# Nanobody substitutions at the surface of a Listeria SseB domain protein

The target was the enhanced serine sensitivity protein SseB C-terminal domain-containing protein from Listeria monocytogenes.

Target sequence: FLEEEMLNIKSGEQLSIGLPENVPRLLENNLITYFEKNQKINSAYLLQILRRQRDKSLLLVVDFNGGEDEFQRMVRELEMSITTEDIFEVISLDTDFSKEITEGKTPIYNKQ

Starting nanobody, numbered sequentially rather than by an antibody scheme: EVQLVESGGGLVQAGGSLRLSCVASGITSNLPLAAWYRQPPGNERDWVATILFGDIEYADSVKGRFTVSRDNAKNTLYLQMNSLEPEDTATYYCWDYISGIWGQGTLVTVSS

Modelled complex:
């Protein structure tokens, strides 16, 4: 967990969000392969959320140039393309929240 | 445009059950950080439950009676309410932390 940000949720919970320290090679390869095939993806960040009892979730934040239907199709395609035991969530880089948690971080993918 | 629309409210006798739905549209996320709130008549809006990237947290007053679930294919957050009490009477709202958007609410009335 190299870079960490703490969020205070209205329920009183705190979320720790940061860069994952180790990403399984298979997961990373599957993600990059998918990104290269989807021209609507400009860049992507892979983050880790530390949940209660040290469980973790992965959060993919995508600079995505498409609409809601295309986003939902991307999520389904990603779910079919990857294998992980962690909870895997996807959001677009289009809100104050998503911009804040990615600020100053290195994306795992940039479209050339 | 992001919209959250709650439904499933109505009149139910004490001890009964209802399932509320919160359908999201125009969003590029599957509600990984979202919540249910309720506002009893003449009172402040109270926190009910939150989904936090795979964790679910409940207010003490509803633990064991209410269950949150999510259907990503329908972009819908559910609140299953069992063993309803007259004190559960309120307008129920869903809230998406990532987009910052509230729903318009659905009224639940629990009669003695």
């Amino acid at each position: 967990f190299l870079e960490e940000e703490m969020l205070n949720i209205k329920s009183g919970e705190q979320l720790s969000i940061g860069l994952p320290e180790n990403v399984p090679r298979l997961l990373e390869n599957n993600l990059i392969t998918y990104f290269e095939k989807n021209q609507k993806i400009n860049s992507a960040y892979l983050l880790q959320i530390l949940r209660r009892q040290r469980d973790k979730s992965l959060l993919l934040v995508v600079d995505f140039n498409g609409g809601e239907d295309e986003f939902q199709r991307m999520v389904r395609e990603l779910e079919m393309s990857i294998t992980t035991e962690d909870i895997f969530e996807v959001i677009s880089l289009d809100t104050d929240f998503s911009k804040e948690i990615t600020e100053g971080k290195t994306p795992i993918y940039n479209k050339q | 445009e992001v919209q959250l629309v709650e439904s499933g409210g109505g009149l139910v006798q004490a001890g009964g059950s209802l399932r509320l739905s919160c359908v999201a549209s125009g969003i590029t996320s599957n509600l990984p950080l979202a919540a249910w709130y309720r506002q009893p008549p003449g009172n402040e809006r109270d926190w009910v439950a939150t989904i936090l990237f795979g964790d679910i947290e409940y207010a003490d007053s509803v633990k064991g009676r209410f269950t949150v679930s999510r259907d990503n294919a329908k972009n819908t957050l559910y609140l299953q309410m069992n063993s309803l009490e007259p004190e559960d009477t309120a307008t129920y709202y869903c809230w998406d932390y990532i987009s910052g958007i509230w729903g318009q609410g659905t009224l639940v009335t629990v009669s003695s």

All structures and binding effects here were computed, not measured.

## Hydrophobic side chains in CDR2 and CDR3

The first mutant carried Phe53Leu in CDR2. The binder's Phe53 had packed against target Leu15, Ile49, Leu59 and Glu89, with a backbone hydrogen bond to Ser57. Next to the parent, here the starting design, the mutant was predicted to bind far worse. No reliable pose emerged. Leucine is hydrophobic too, but probably could not fill the space of a flat aromatic ring.

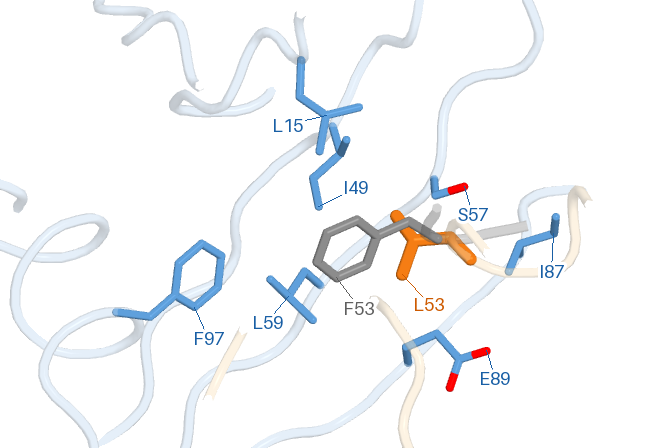
Phe53Leu near target Leu15, Ile49, Leu59 and Glu89, with the old side chain gray, the new one orange and target residues blue. In every panel, a dashed line is a polar contact in that particular model; the text follows the consensus of the predictions, so the two can differ.

Ile98Gln changed a CDR3 residue that rested on target Thr95 and Phe97. The computed result was a large loss of binding, and the mutant could not be placed with confidence. A polar amide was likely a poor partner for the target's ring.

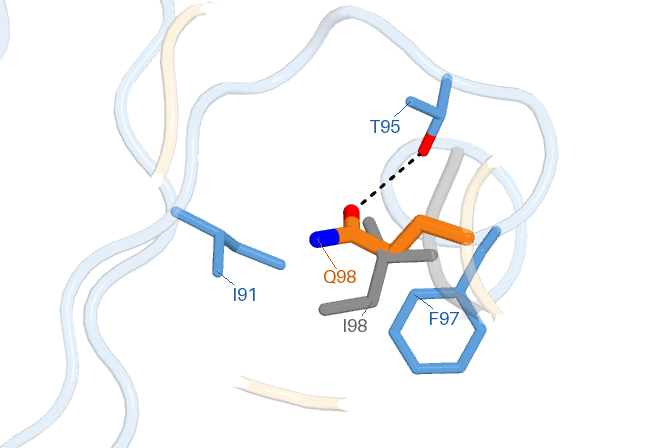
Ile98Gln beside target Ile91, Thr95 and Phe97.

## CDR1 and CDR3 around target Ile91

Ser29Phe enlarged a CDR1 residue that lay against target Ile91. Adding it was expected to make binding weaker. The ring still touched Ile91, and the binder's Ile27 gained a backbone hydrogen bond to target Glu68. The extra bulk found no new partner and may have nudged the loop out of position.

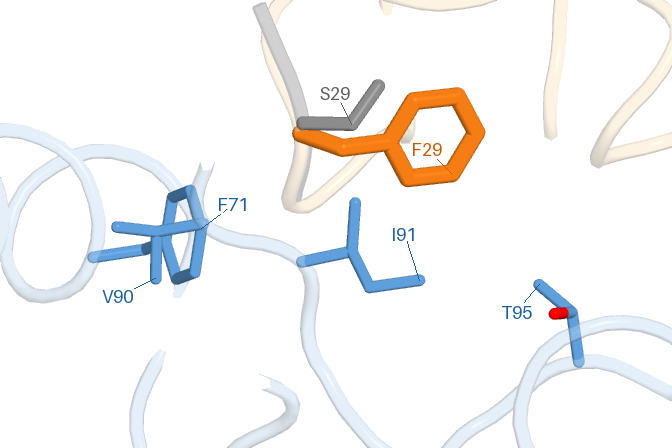
Ser29Phe with target Phe71, Val90, Ile91 and Thr95.

Ser29Asn replaced the same serine on target Ile91 with an amide. Following this substitution, the binder was predicted to bind more strongly, and it became the parent. Asparagine simply kept the Ile91 contact, so the contacts did not explain the gain.

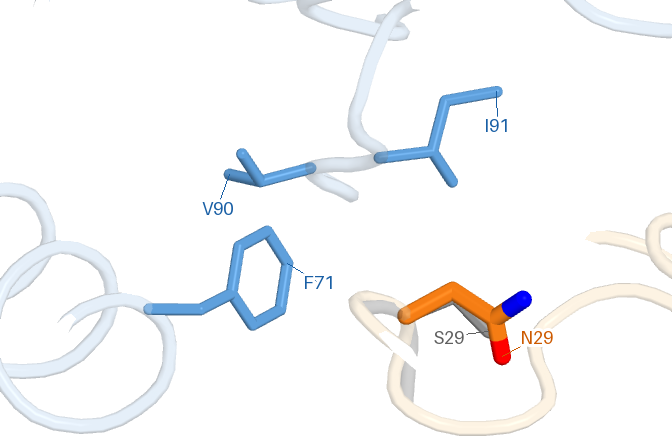
Ser29Asn with target Phe71, Val90 and Ile91.

Ile98Gly removed the binder side chain that packed on target Phe97, at a residue whose backbone now hydrogen-bonded to Thr95. This mutant badly underperformed the parent in the predictions and had no dependable pose. Glycine offered nothing to cover the ring and may also have loosened CDR3.

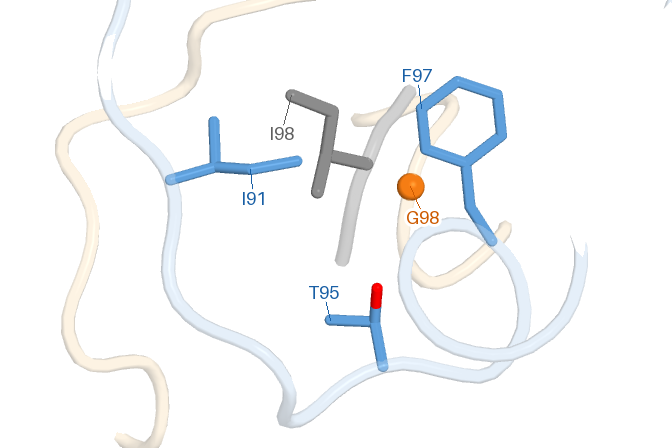
Ile98Gly near target Ile91, Thr95 and Phe97.

Asn29Asp put a negative charge on the binder residue touching target Ile91. The mutant was predicted to associate far less readily than the parent. Aspartate kept that contact, but the binder's Ile98 lost its backbone hydrogen bond to target Thr95. Since the two side chains are nearly the same shape, charge was the likely problem: a carboxylate is costly to shield from water beside a hydrophobic residue.

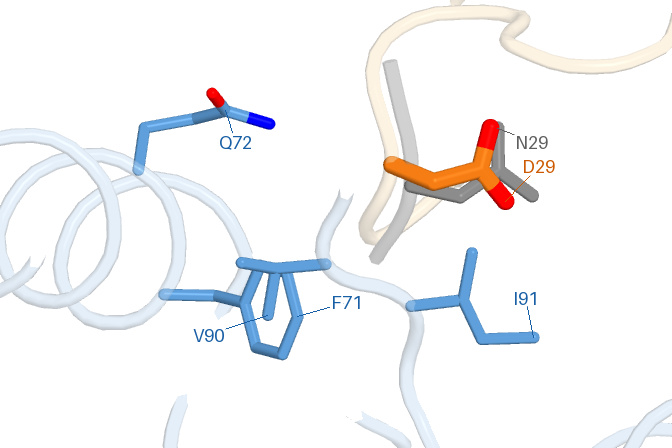
Asn29Asp among target Phe71, Gln72, Val90 and Ile91.

Thr28Lys altered a CDR1 residue that packed on target Phe71, hydrogen-bonded to Asp94 and paired backbone to backbone with Ser92. Compared with the parent, the mutant was predicted to bind better, and the substitution was kept.

Lysine preserved the backbone pairing, packed on target Phe71 and Ser92, and added a hydrogen bond to the Gly66 backbone and a salt bridge to Asp94. Its long chain and charged tip seemed to suit a site with both nonpolar and polar partners. The salt bridge came and went in later models, so it was probably not the whole explanation.

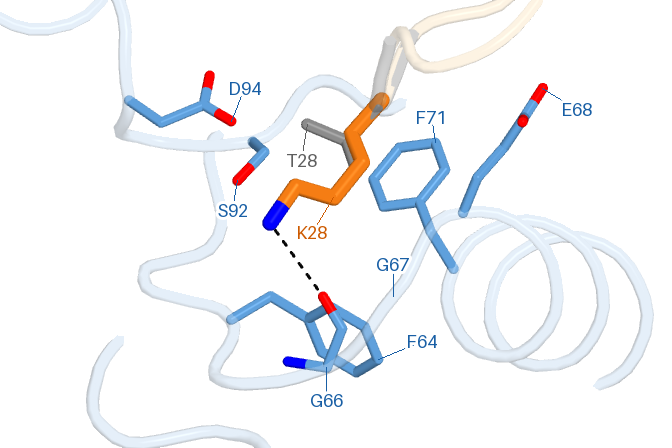
Thr28Lys with target Gly66, Phe71, Ser92 and Asp94.

Asn29Thr placed a branched side chain where the binder's asparagine met target Ile91. The modelled result was a loss of binding. Thr29 left Ile91 and made a backbone hydrogen bond to target Gln72, while binder Asn30 switched from Gln72 to Glu89. Binder Lys28 also lost its backbone pairing with target Ser92, suggesting that branching so near the backbone had rearranged CDR1.

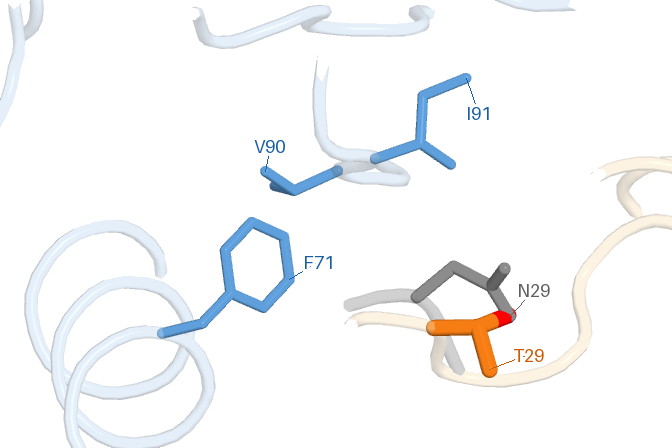
Asn29Thr beside target Phe71, Val90 and Ile91.

## The surface around target Ile9 and Leu15

Tyr97Glu replaced a CDR3 ring that packed on target Ile9 and Phe97 and hydrogen-bonded to the Asn8 backbone. The substitution was expected to tighten binding, and it joined Asn29 and Lys28 in the parent.

Glutamate gave up target Phe97 and Asn8, but kept Ile9 and hydrogen-bonded to the Lys10 backbone. Elsewhere, binder Tyr37 gained a hydrogen bond to the target's Ser11 backbone, Trp102 packed on Lys10 and Leu33 on Leu15, while binder Glu57 stopped packing on target Glu13. The slimmer side chain may have let the nanobody's framework settle closer.

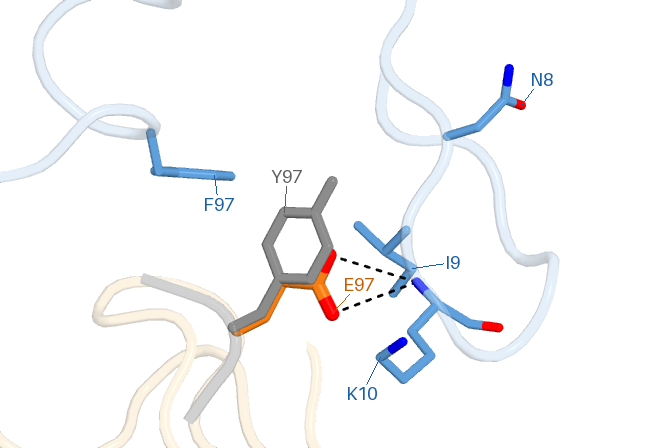
Tyr97Glu with target Asn8, Ile9, Lys10 and Phe97.

Leu33Arg changed the CDR1 residue nestled against target Ile9, Leu15 and Phe97. With it, the binder was predicted to bind far more weakly, and no convincing complex formed. Those hydrophobic neighbors presumably offered nothing to offset a buried positive charge.

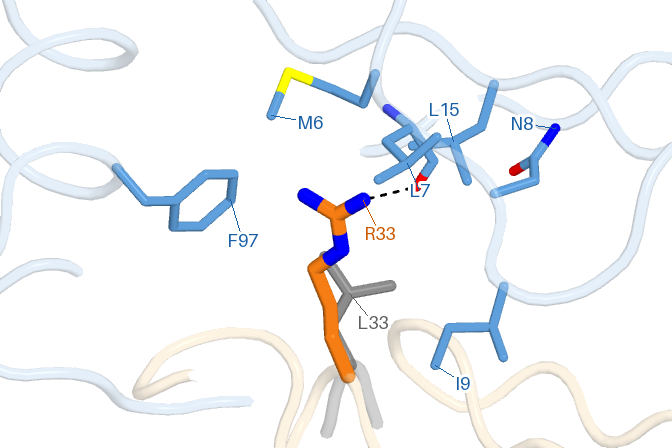
Leu33Arg near target Ile9, Leu15 and Phe97.

## CDR1 and CDR3 from target Glu68 to Phe97

Pro32Ile replaced a CDR1 proline that lay against target Glu89. The mutant fell short of the parent in predicted binding. Isoleucine touched both Glu89 and Ile91, and binder Lys28 picked up target Glu68 and the Asp94 salt bridge. However, binder Leu33 and Phe53 both lost target Leu15, and Phe53 lost Glu89. The rigid proline may have helped seat those hydrophobic side chains.

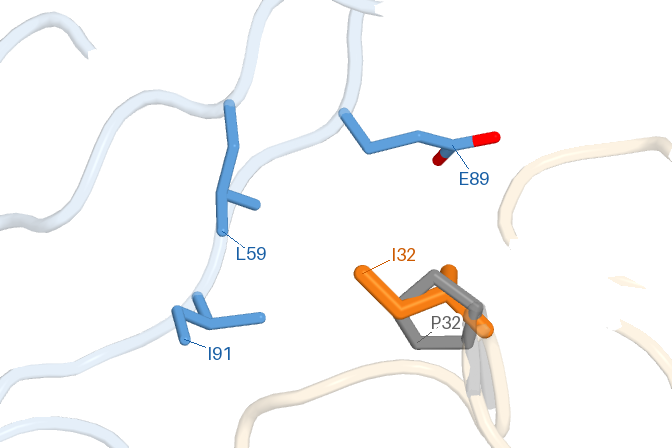
Pro32Ile with target Leu59, Glu89 and Ile91.

Ile27Arg changed a binder residue that only grazed target Glu68 and Gln72. This mutant was predicted to associate less readily than the parent. Arginine stayed just as peripheral and formed no salt bridge, leaving the loss unexplained by the contacts.

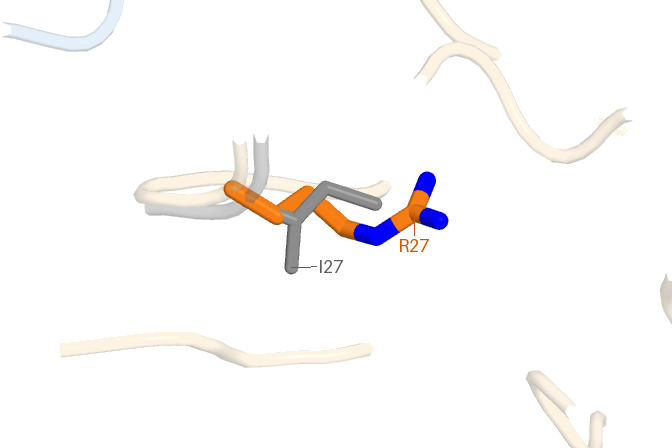
Ile27Arg, with no target residue close enough to be drawn.

Ile98Asn altered the binder residue that by now packed on target Ile91 and Phe97, with its backbone bonded to Thr95. Against the parent, predicted binding was far worse. Asparagine kept the backbone bond and added a hydrogen bond and packing with Thr95, but left both hydrophobic partners.

Binder Lys28 traded its pairing with target Ser92 for bonds to the Phe64 backbone and Asp94, while binder Pro32 lost target Glu89 and Leu33 lost Ile9. As with glutamine and glycine, the missing hydrophobic side chain was the likely cause.

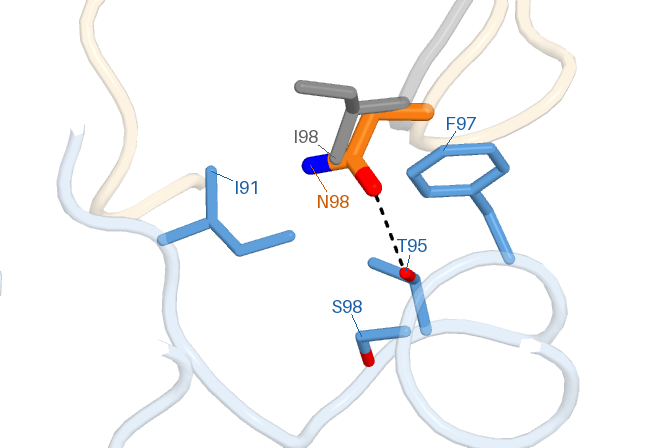
Ile98Asn with target Ile91, Thr95, Phe97 and Ser98.

Asn30Gly removed the CDR1 amide that hydrogen-bonded to target Gln72. The computed outcome was a loss of binding. Glycine made no lasting contact, and binder Ile98 lost its backbone bond to target Thr95. New contacts from binder Lys28 to target Glu68 and Asp94, and from binder Asn75 to Glu68, apparently could not make up for a missing bond and a floppier loop.

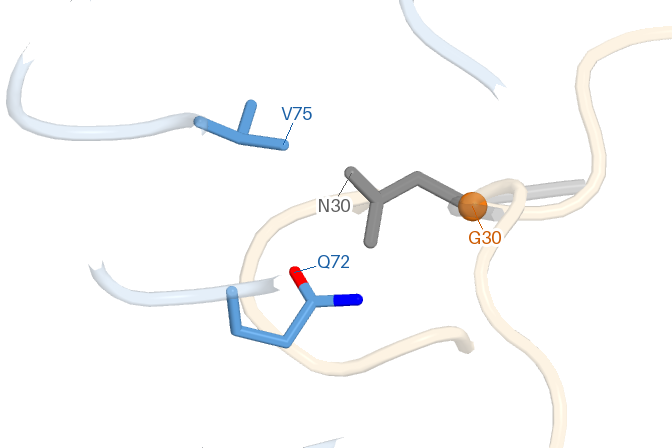
Asn30Gly beside target Gln72 and Val75.

Lys28Ile replaced the binder lysine that packed on target Gly67, Phe71 and Ser92 and bonded to the Gly66 and Ser92 backbones. It was expected to weaken binding. Isoleucine held none of these contacts steadily, probably because it had neither lysine's reach nor a polar group like those of lysine and threonine.

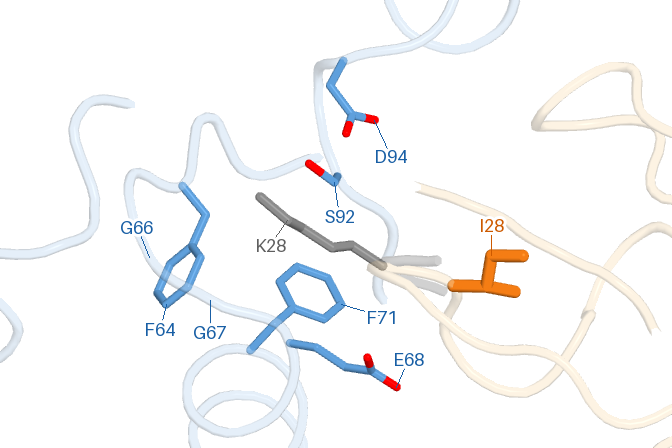
Lys28Ile with target Gly66, Gly67, Phe71 and Ser92.

## Positions 53, 33 and 26 along CDR2 and CDR1

Phe53Tyr added a hydroxyl to the binder ring that sat against target Leu15, Ile49, Leu59 and Glu89. Following this small change, the binder was predicted to bind far more weakly. Tyrosine lost Leu15, although it gained packing on target Arg51 and Ser57 and a backbone bond to Arg51, and binder Lys28 regained the Asp94 salt bridge. The hydroxyl was probably hard to accommodate, pushing the ring out of its hydrophobic seat.

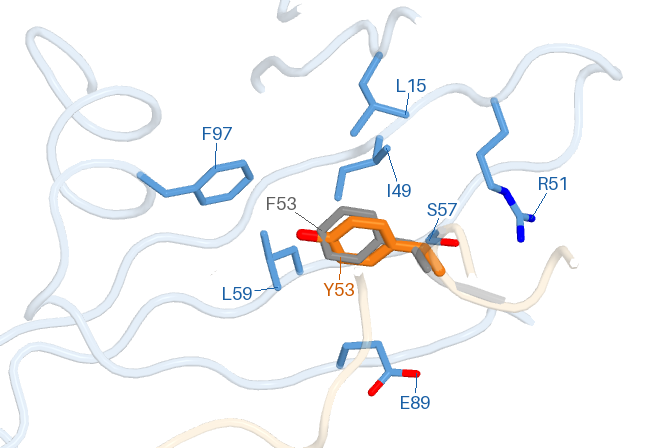
Phe53Tyr among target Leu15, Ile49, Arg51, Ser57 and Leu59.

Leu33Trp enlarged the binder side chain on target Ile9, Leu15 and Phe97. The mutant underperformed the parent in the predictions. Tryptophan kept all those partners, and binder Phe53 gained target Phe97. But binder Tyr37 and Trp47 lost target Ser11, and binder Glu57 lost its salt bridge to target Arg52. The large ring may have propped that side of the interface open.

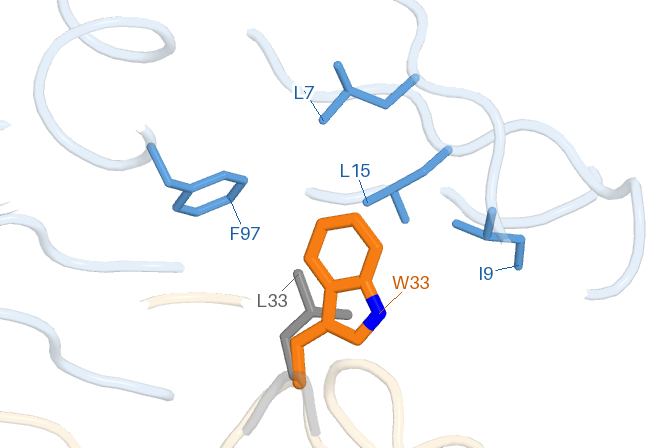
Leu33Trp with target Leu7, Ile9, Leu15 and Phe97.

Gly26Tyr added a ring to a CDR1 residue whose backbone hydrogen-bonded to target Glu68. The mutant was predicted to associate about as readily as the parent, and it was not carried forward. The backbone bond remained and the ring added no contact, suggesting that this side chain mattered little.

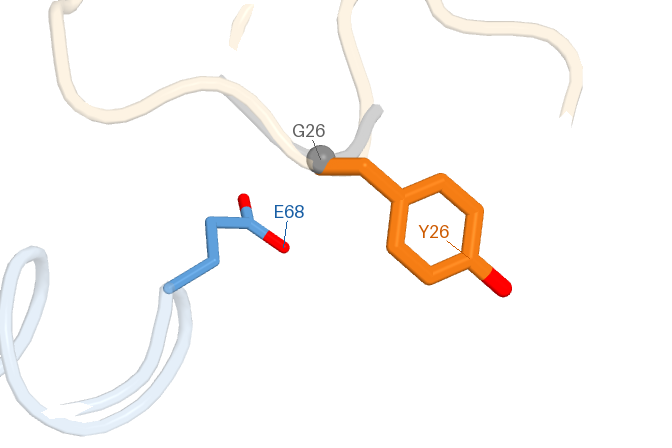
Gly26Tyr beside target Glu68.

Phe53Trp put a larger ring where the binder's phenylalanine met target Leu15, Ile49, Leu59 and Glu89. Next to the parent, it was predicted to bind worse, though by less than leucine or tyrosine had. Tryptophan reached target Ser57 and Ile87 and hydrogen-bonded to the Leu58 backbone, but the backbone bond to Ser57 disappeared, and both it and binder Leu33 lost Leu15. The site seemed best fitted to a plain phenyl ring.

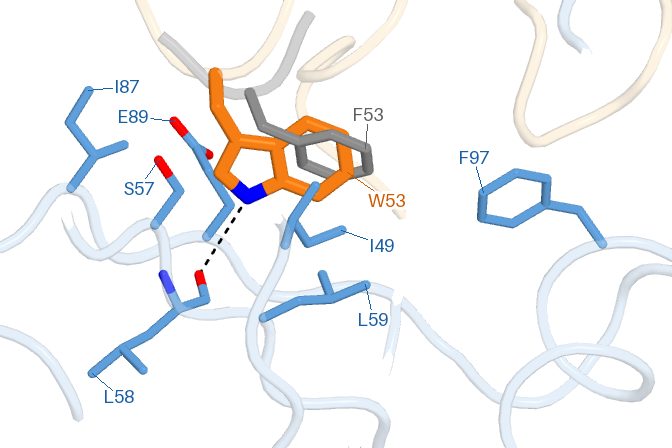
Phe53Trp with target Ile49, Leu58, Leu59, Ile87 and Glu89.

## What this target wants from a binder

The best design combined Thr28Lys, Ser29Asn and Tyr97Glu. It was predicted to bind far better than the starting nanobody, with a confidently modelled interface.

Final sequence: EVQLVESGGGLVQAGGSLRLSCVASGIKNNLPLAAWYRQPPGNERDWVATILFGDIEYADSVKGRFTVSRDNAKNTLYLQMNSLEPEDTATYYCWDEISGIWGQGTLVTVSS

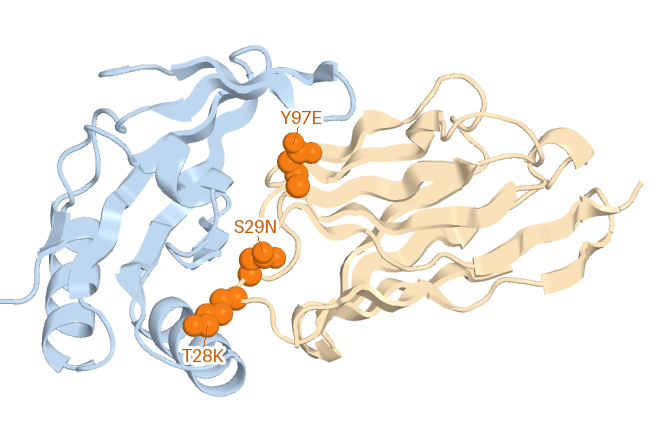
The whole final complex, with the target pale blue, the binder pale orange and the side chains that differ from the start as orange spheres.

The predictions favored a closely fitted hydrophobic core: binder Phe53 on target Leu15, Ile49 and Leu59, binder Leu33 on target Ile9, Leu15 and Phe97, and binder Ile98 on target Ile91 and Phe97. Every replacement tried at these positions lowered predicted binding, whether smaller, larger, polar or charged.

Around that core, they favored polar side chains. Binder position 28 did best with lysine's long chain and charged tip, reaching the target's Gly66 backbone while its own backbone paired with Ser92. Position 29 preferred a neutral amide against target Ile91, and Asn30 supplied a hydrogen bond to target Gln72. Glutamate at binder position 97 bonded to the target's Lys10 backbone, with the framework resting on Lys10 and Ser11. Binder Pro32 and Ile27 were best left alone, while position 26 tolerated tyrosine without benefit.

The predictions argued against charge or polar groups in the core, against an acid, a bulky ring or early branching at position 29, and against gaining peripheral bonds at the expense of packing on target Leu15 or backbone pairing with target Ser92.